# An antibody Fv against D-alanyl carrier protein

The binder covers an acidic surface on D-alanyl carrier protein from Bacillota, where helices and loops present aspartates and glutamates alongside a few hydrophobic side chains. All structures and binding effects described here are computed, and none has been measured.

Target sequence: MLKMEEKILDLLEEICEDDIIREERDMDLFEEDILDSLGFAELLTRIEEETGVIISPSEVVRDDINTVNKILELVKSKKQG

Starting Fv: VH: EVQLVQSGAEVKKPGSSVKVSCKASGGSLSNLIISWVRQAPGQGLEWMGVIDHRRGYINYAQKFQGRVTITADESTSTAYMELSSLRSEDTAVYYCARERRSRHRRGQLLYWGQGTLVTVSS VL: NFMLTQPHSVSESPGKTVTISCTRSSGSIGSNTVQWYQQRPGSAPTTVIYDNNKRLSGVPDRFSGSIDSSSNSASLTISGLKTEDEADYYCQSTDSSGTILVFGGGTKLTVL

Here is the predicted structure of the unmutated complex.
Amino acid sequence: MLKMEEKILDLLEEICEDDIIREERDMDLFEEDILDSLGFAELLTRIEEETGVIISPSEVVRDDINTVNKILELVKSKKQG
Amino acid sequence: EVQLVQSGAEVKKPGSSVKVSCKASGGSLSNLIISWVRQAPGQGLEWMGVIDHRRGYINYAQKFQGRVTITADESTSTAYMELSSLRSEDTAVYYCARERRSRHRRGQLLYWGQGTLVTVSS
Amino acid sequence: NFMLTQPHSVSESPGKTVTISCTRSSGSIGSNTVQWYQQRPGSAPTTVIYDNNKRLSGVPDRFSGSIDSSSNSASLTISGLKTEDEADYYCQSTDSSGTILVFGGGTKLTVL
Repeated sequence: MLKMEEKILDLLEEICEDDIIREERDMDLFEEDILDSLGFAELLTRIEEETGVIISPSEVVRDDINTVNKILELVKSKKQG
Repeated sequence: EVQLVQSGAEVKKPGSSVKVSCKASGGSLSNLIISWVRQAPGQGLEWMGVIDHRRGYINYAQKFQGRVTITADESTSTAYMELSSLRSEDTAVYYCARERRSRHRRGQLLYWGQGTLVTVSS
Repeated sequence: NFMLTQPHSVSESPGKTVTISCTRSSGSIGSNTVQWYQQRPGSAPTTVIYDNNKRLSGVPDRFSGSIDSSSNSASLTISGLKTEDEADYYCQSTDSSGTILVFGGGTKLTVL
């Protein structure tokens, strides 16, 4: 769980190119122009590659994954916890 | 939670040098974009320079060019500021501050060290 | 380069609202972000506002930041003033390239 969280944070920092995502875990990443649609698609692909967790774009709406904490919780729930 | 811990207070003679350390800890990754800012007694904040260790970038305020050297050691997550040819006017509290790493947003100091008092007297 | 000009001091009563200005002498205030730092007596500065108007985690929501392009200035607004807000406040921005940091002269806030 902690190891998985670190992987997701590393991916987010890499894709967003902004380390604020580590500090402001409830910031809306899309409204703040930290993450865009292309970055989000890349994030889902990389999450599968790094963790094995598959999140289909069709199964989420933006409000479900617009913060770091929501992304972490979604991955955690899909991994059985 | 990010912490910046600086070395202890120093008393120096005019003409000597001082080297202040700033150790970063906390969070999952240490980011070494560190600015140095000083504050003389009763005065405001004065930027001295910045190092971005990962990019190999260093920039100094013109006032301190030639007297200040800023370095970093990534293995210990520590930045250093050395000020040479000290004068009584260099008596100040020296702060390190960690800058947000962002592609498009520069110069945002988010976390500050506790400060290091350097007193220059004969 | 440029200067950031702040009033030397402001004062206001507990429960009231104060606004501290920060005027940029050249170049557009909106072209580079403005930060605000609080420094209580005897303490290191702490960041209260970054990126013009964002509060750092843990900063009360009675602190807010704004930009006014017409006056070429930034403002820190503190509502519901508390005695613990008594401090020096510094604005800060960068030159156009984002490589040189410039602080305002600081404003002493007294809560009477």

Numbering is sequential along each chain. Binder residues carry the prefix VH or VL, and unprefixed residues belong to the target.

In the starting model, CDR-H3 supplies most of the interface. VH Arg98 forms salt bridges with the helical residues Asp19 and Glu23. On the adjoining target loop, VH Arg100 and VH Arg105 pair with Asp18, and VH Arg103 with Glu17. VL Tyr50 rests against Ile20, while VL Lys54 pairs with Glu32. Each mutant is built on and compared with the baseline, the best design so far.

## CDR-H2 and the Asp19 side of CDR-H3

Relative to the starting baseline, VH Tyr57Glu with VH Arg101Lys strengthens the predicted association. VH position 57, in CDR-H2, has no stable target contact before or after. In CDR-H3, VH Lys101 keeps the arginine's backbone hydrogen bonds and packing with Asp19 and adds a salt bridge to Glu13, although VH Arg105 loses its bridge to Asp18. The new charge pair is a plausible cause, but neither swap is tested alone. Both carry forward.

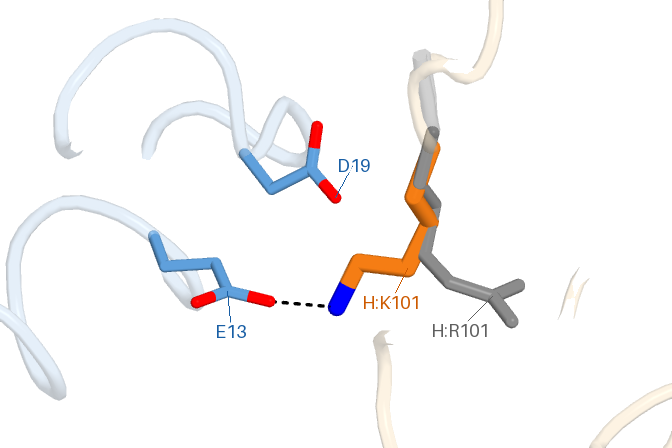
VH Arg101Lys beside Glu13 and Asp19, with the old side chain gray, the new one orange and target residues blue. In every panel, a dashed line is a polar contact in that particular model; a bond that most other predictions lack is treated as absent in the text.

For VH Arg55Glu with VH Ile58Thr, predicted binding is essentially flat. Neither CDR-H2 position engages the target steadily in either form, which may be why even a charge reversal matters so little. The baseline stays.

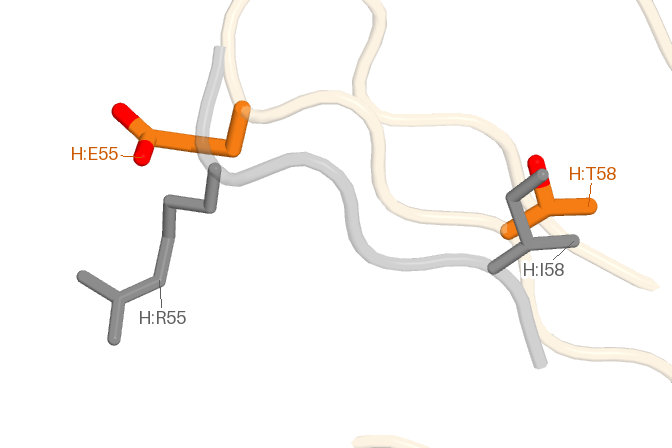
VH Arg55Glu and VH Ile58Thr, with no target residue near enough to draw.

Once VH Arg98Lys and VH His104Arg enter CDR-H3, the Fv is predicted to bind more tightly. VH Lys98 keeps the salt bridge to Asp19 and gives up the one to Glu23. VH Arg104 grazes Asp33, whereas the histidine has no lasting contact. Extra positive charge near an acidic loop may help, though these contacts do not clearly explain the gain. Both swaps join the baseline.

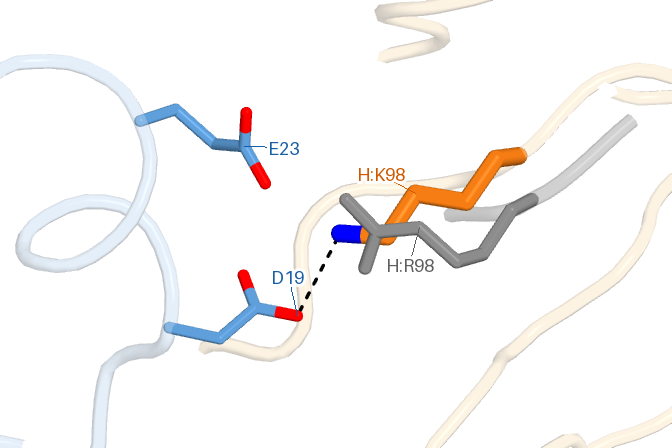
VH Arg98Lys with Asp19 and Glu23.

## CDR-H3 along Glu17 to Ile20, and CDR-L2 at Glu24

Against this baseline, VH Lys98Arg with VH Arg105His leaves the modelled association about the same. VH Arg98 only brushes Asp19, where the lysine forms a salt bridge. VH His105 trades the arginine's hydrogen bond to the Glu32 backbone for a faint contact with Asp18. The contacts do not explain why these losses cost so little. Neither swap is kept.

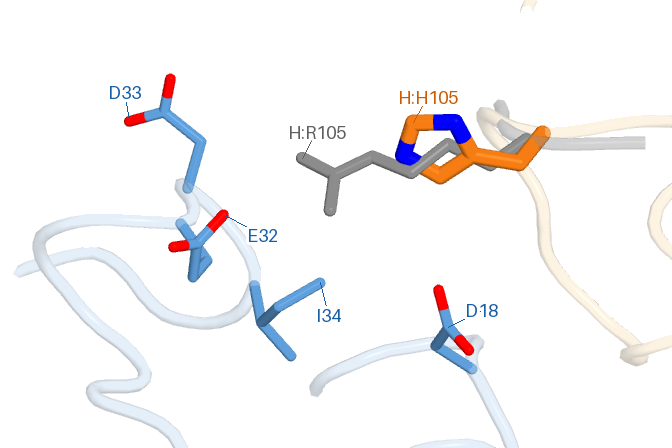
VH Arg105His among Asp18, Glu32, Asp33 and Ile34.

The call for VH Arg100Tyr with VH Arg105Phe is that predicted binding is sharply down. In the baseline, VH Arg100 pairs with Asp18 and lies against Ile20, while VH Arg105 bonds to the Glu32 backbone. The mutant cannot be placed reliably on the target, so its contacts are unknown. Losing positive charge against this acidic surface is a likely cost, and the baseline stands.

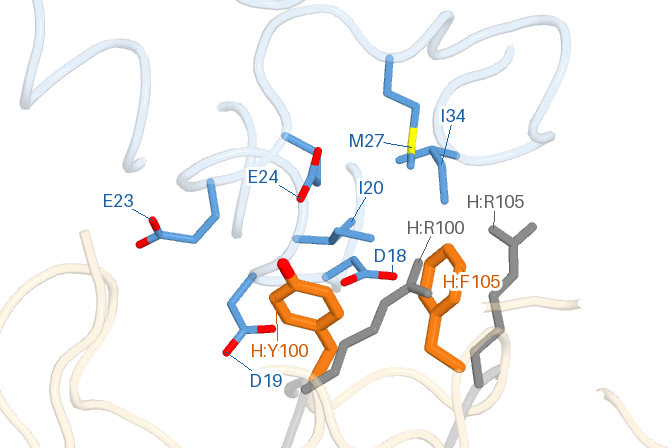
VH Arg100Tyr and VH Arg105Phe with target residues including Asp18, Ile20 and Ile34.

With VH Arg100His and VL Leu56His, the Fv becomes a far weaker predicted binder, and the mutant is dropped. VH His100 loses the Asp18 salt bridge, instead hydrogen bonding to Asp19 and lying against Asp19, Ile20 and Glu23. VL position 56, in CDR-L2, skims Glu24 either way. VH Lys101 loses its Glu13 bridge and Asp19 packing, and VH Arg105 its bond to Glu32. New contacts, from VH Ser28 to Arg22 and from VH Ser30 and VH Asn31 to Glu13, apparently cannot replace the charge pairs.

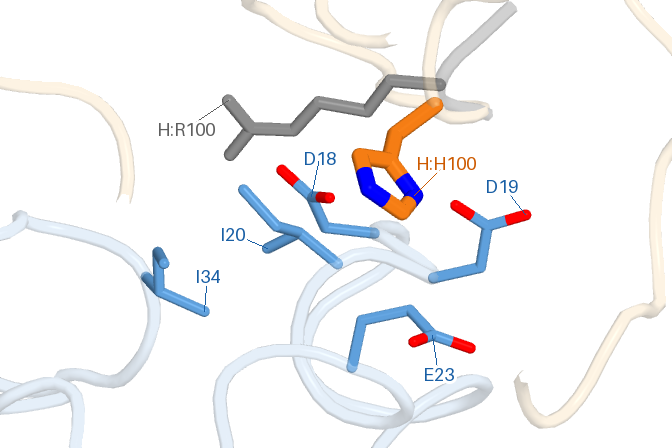
VH Arg100His among Asp18, Asp19, Ile20, Glu23 and Ile34.

Compared with the baseline, VH Arg100Leu with VH Arg105Leu greatly weakens the computed association. VH Leu100 still meets Ile20 but cannot pair with Asp18, and VH Leu105 loses hold of Glu32. The binder shifts: VH Lys101 leans on Glu17 at the expense of its Glu13 bridge and Asp19 packing, and VH Arg103 loses its backbone bond to Glu17. Hydrophobic contact with Ile20 seems insufficient to hold the loop in place. The baseline is unchanged.

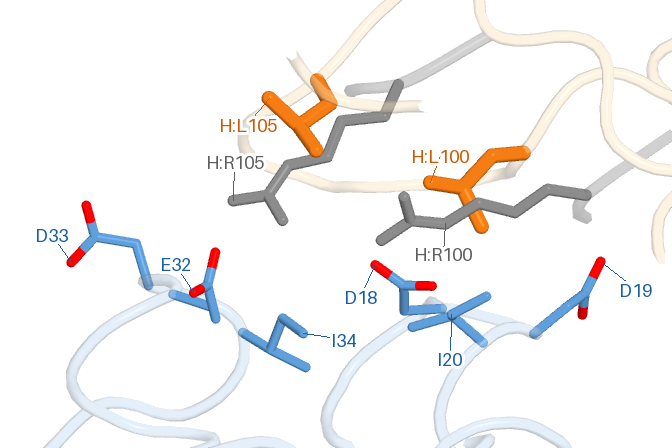
VH Arg100Leu and VH Arg105Leu with target residues including Asp18, Ile20 and Glu32.

For VH Lys98Ser with VH Lys101Gln, expected binding is far down. The short VH Ser98 loses the Asp19 salt bridge and finds no other steady partner. VH Gln101 preserves the backbone bonds and packing with Asp19 but lacks the bridge to Glu13. Since the backbone contacts survive, the lost charges are the likely cause, in unknown shares. Both lysines stay.

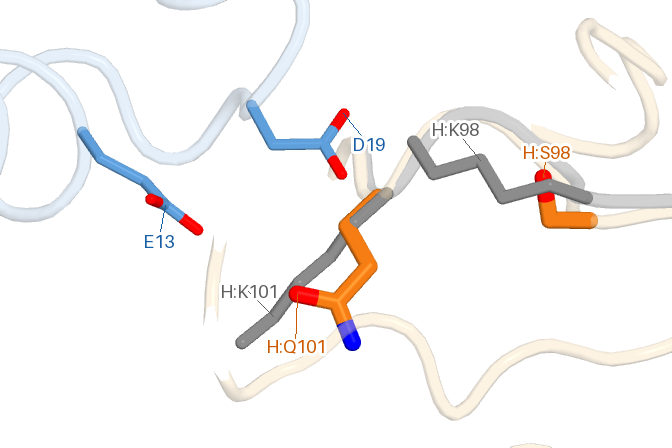
VH Lys98Ser and VH Lys101Gln with Glu13 and Asp19.

Once VH Arg100Met and VL Ser57Lys are introduced, the Fv is modelled as a much weaker binder. Methionine is long and flexible but has no charge to offer Asp18, and the CDR-L2 swap removes a serine hydroxyl that bonds to Glu24. No dependable bound arrangement emerges. Adding a charge on VL evidently does not rescue this mutant, which is set aside.

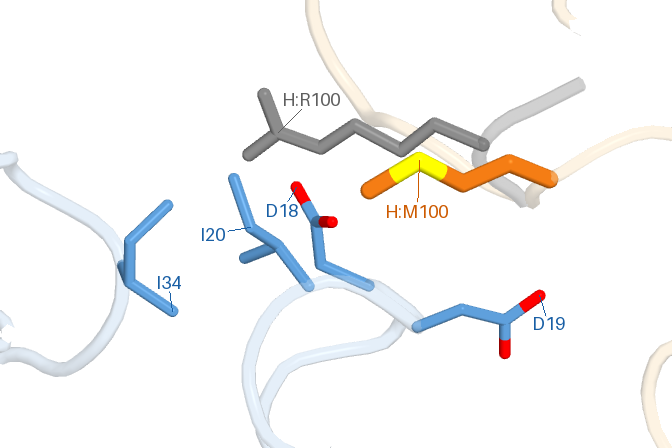
VH Arg100Met with Asp18, Asp19, Ile20 and Ile34.

Relative to the baseline, VH Arg100Val with VH Ser102Lys severely weakens the predicted association. Both original side chains hold Asp18, the arginine by a salt bridge and the serine by a hydrogen bond. The mutant's position on the target is uncertain, but the result suggests that moving a positive charge along the loop cannot substitute for that local fit. Neither swap carries forward.

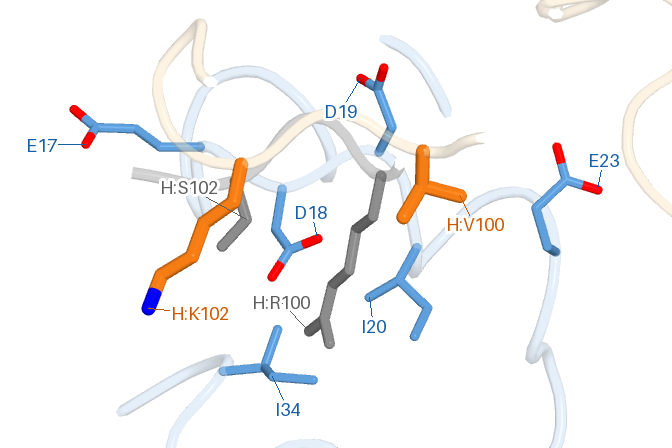
VH Arg100Val and VH Ser102Lys with target residues including Glu17, Asp18 and Ile20.

The prediction for VH Lys98Phe with VH Arg103Tyr is that binding is steeply down. Aromatic rings replace the lysine that pairs with Asp19 and the arginine that lies along Glu17, bonded backbone to backbone. The modelled complex is too uncertain to show new contacts. Lost charge and awkward ring bulk are both possible causes, and the baseline holds.

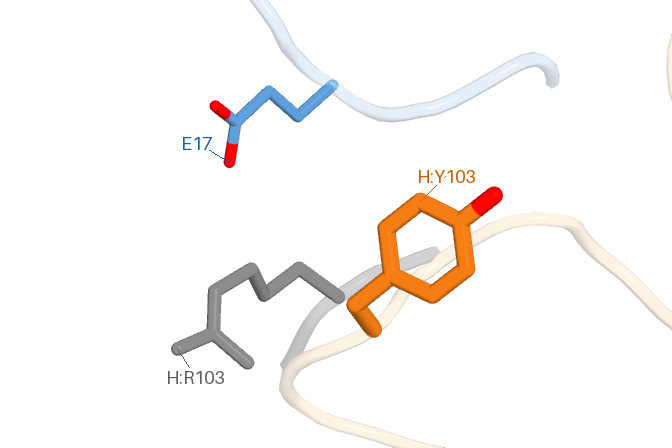
VH Arg103Tyr beside Glu17.

With VH Arg100Leu and VL Ser57Asn in place, the Fv is expected to bind far more weakly. The swaps remove the charge facing Asp18 and replace the serine bonded to Glu24, and no trustworthy placement results. The earlier mutant containing VH Leu100 fares similarly, which points toward the missing arginine without clearing the VL swap. The mutant is discarded.

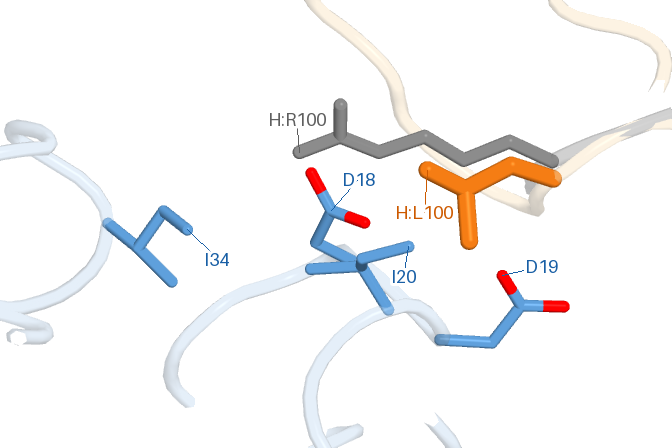
VH Arg100Leu, overlaid on the baseline's pose, with Asp18, Asp19, Ile20 and Ile34.

## The base of CDR-H3 and the neighboring loops

Against the baseline, VH Lys98Arg with VH Lys101Arg weakens the modelled association. Both positions return to their starting residues: VH Arg98 adds a bridge to Glu23 alongside Asp19, while VH Arg101 keeps its Asp19 contacts and loses Glu13. Net charge is unchanged, so side-chain shape probably matters, with lysine's compact ammonium group fitting better than a broad guanidinium at one or both sites. The lysines are retained.

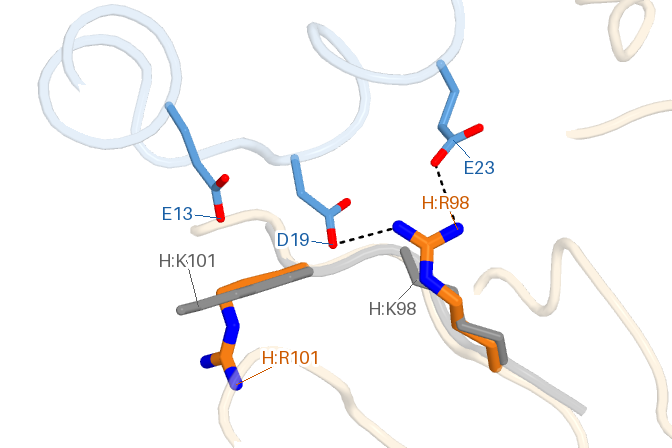
VH Lys98Arg and VH Lys101Arg with Glu13, Asp19 and Glu23.

For VH Asn31Tyr with VH Lys98Arg, computed binding is down. VH position 31, in CDR-H1, makes only glancing contact with Asp19 as either residue. VH Arg98 here pairs with Glu23 in place of Asp19. That may be a poor exchange, although the tyrosine could also contribute. The baseline stays.

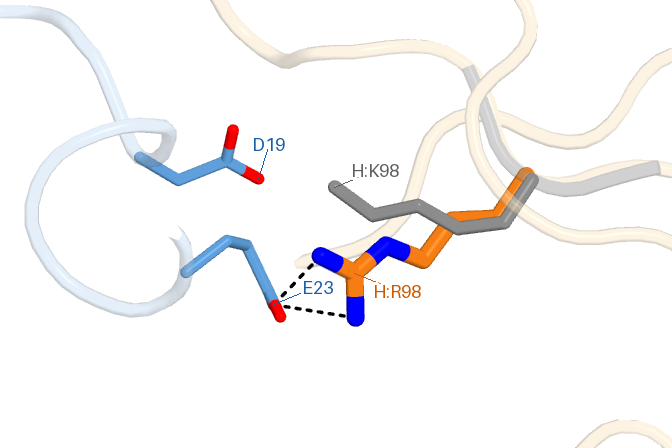
VH Lys98Arg with Asp19 and Glu23.

Once VH Lys98Arg and VL Asn52Tyr are introduced, the Fv becomes a weaker predicted binder. VH Arg98 now has no stable partner, and VL position 52, in CDR-L2, has none before or after. A close approach between the like charges of VL Asp51 and Glu32 disappears, but that relief seems not to offset the lost Asp19 bridge. Neither swap is kept.

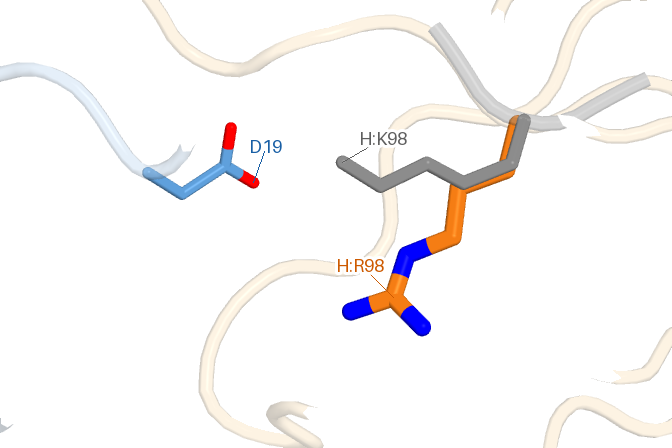
VH Lys98Arg beside Asp19.

## CDR-H3 near Asp18 and Glu32

Relative to the baseline, VH Arg105Tyr with VH Leu109Ile strengthens the predicted association. VH Tyr105 gives up the bond to the Glu32 backbone and only brushes Asp18, while VH position 109 has no steady contact in either form. Elsewhere, VH Ser102 settles against Asp18, VH Leu110 meets Ile20, and VL Asp51 no longer crowds Glu32. The benefit may therefore be indirect, through a better seated loop, and cannot be assigned to either swap. Both are kept.

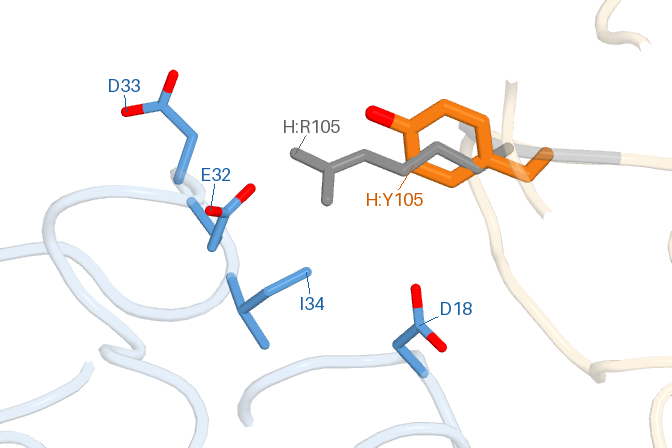
VH Arg105Tyr among Asp18, Glu32, Asp33 and Ile34.

## The whole interface

The best design carries VH Tyr57Glu, VH Arg98Lys, VH Arg101Lys, VH His104Arg, VH Arg105Tyr and VH Leu109Ile. It is predicted to bind far better than the starting Fv, and its interface is modelled with confidence.

Its sequence: VH: EVQLVQSGAEVKKPGSSVKVSCKASGGSLSNLIISWVRQAPGQGLEWMGVIDHRRGEINYAQKFQGRVTITADESTSTAYMELSSLRSEDTAVYYCAKERKSRRYRGQILYWGQGTLVTVSS VL: NFMLTQPHSVSESPGKTVTISCTRSSGSIGSNTVQWYQQRPGSAPTTVIYDNNKRLSGVPDRFSGSIDSSSNSASLTISGLKTEDEADYYCQSTDSSGTILVFGGGTKLTVL

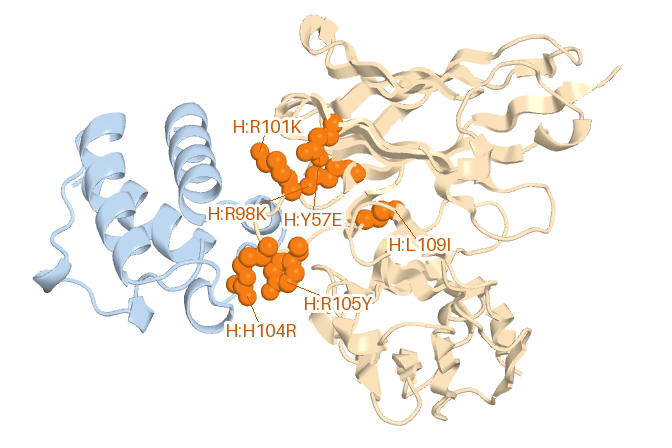
The whole complex, with the target pale blue, the binder pale orange and side chains that differ from the start as orange spheres.

The predictions favor a positively charged CDR-H3 whose side chains meet particular acids. The most consistent case is arginine at VH position 100, which combines a salt bridge to Asp18 with packing against Ile20. Every mutant replacing it fares far worse, although each carries another swap. Lysine is favored at VH position 98 for Asp19 and at VH position 101 for Glu13, again on evidence from paired swaps.

Around that core, the best model has VH Ser102 hydrogen bonded to Asp18, VH Arg103 paired with Glu17, and VH Arg104 bonded to the Asp33 backbone. VH Leu110 and VL Tyr50 cover Ile20, VH Tyr111 bonds to Glu23, VL Tyr50 and VL Ser57 bond to Glu24, and VL Lys54 pairs with Glu32. Several of these residues are never varied, so their support is structural only.

The predictions argue against neutral replacements for the core charges, whether polar, aliphatic or aromatic, and against treating lysine and arginine as interchangeable. Positive charge is not needed everywhere, since VH position 105 accepts tyrosine and CDR-H2 tolerates glutamate. What the models favor is charge placed to reach Glu13, Glu17, Asp18 and Asp19, with hydrophobic cover over Ile20.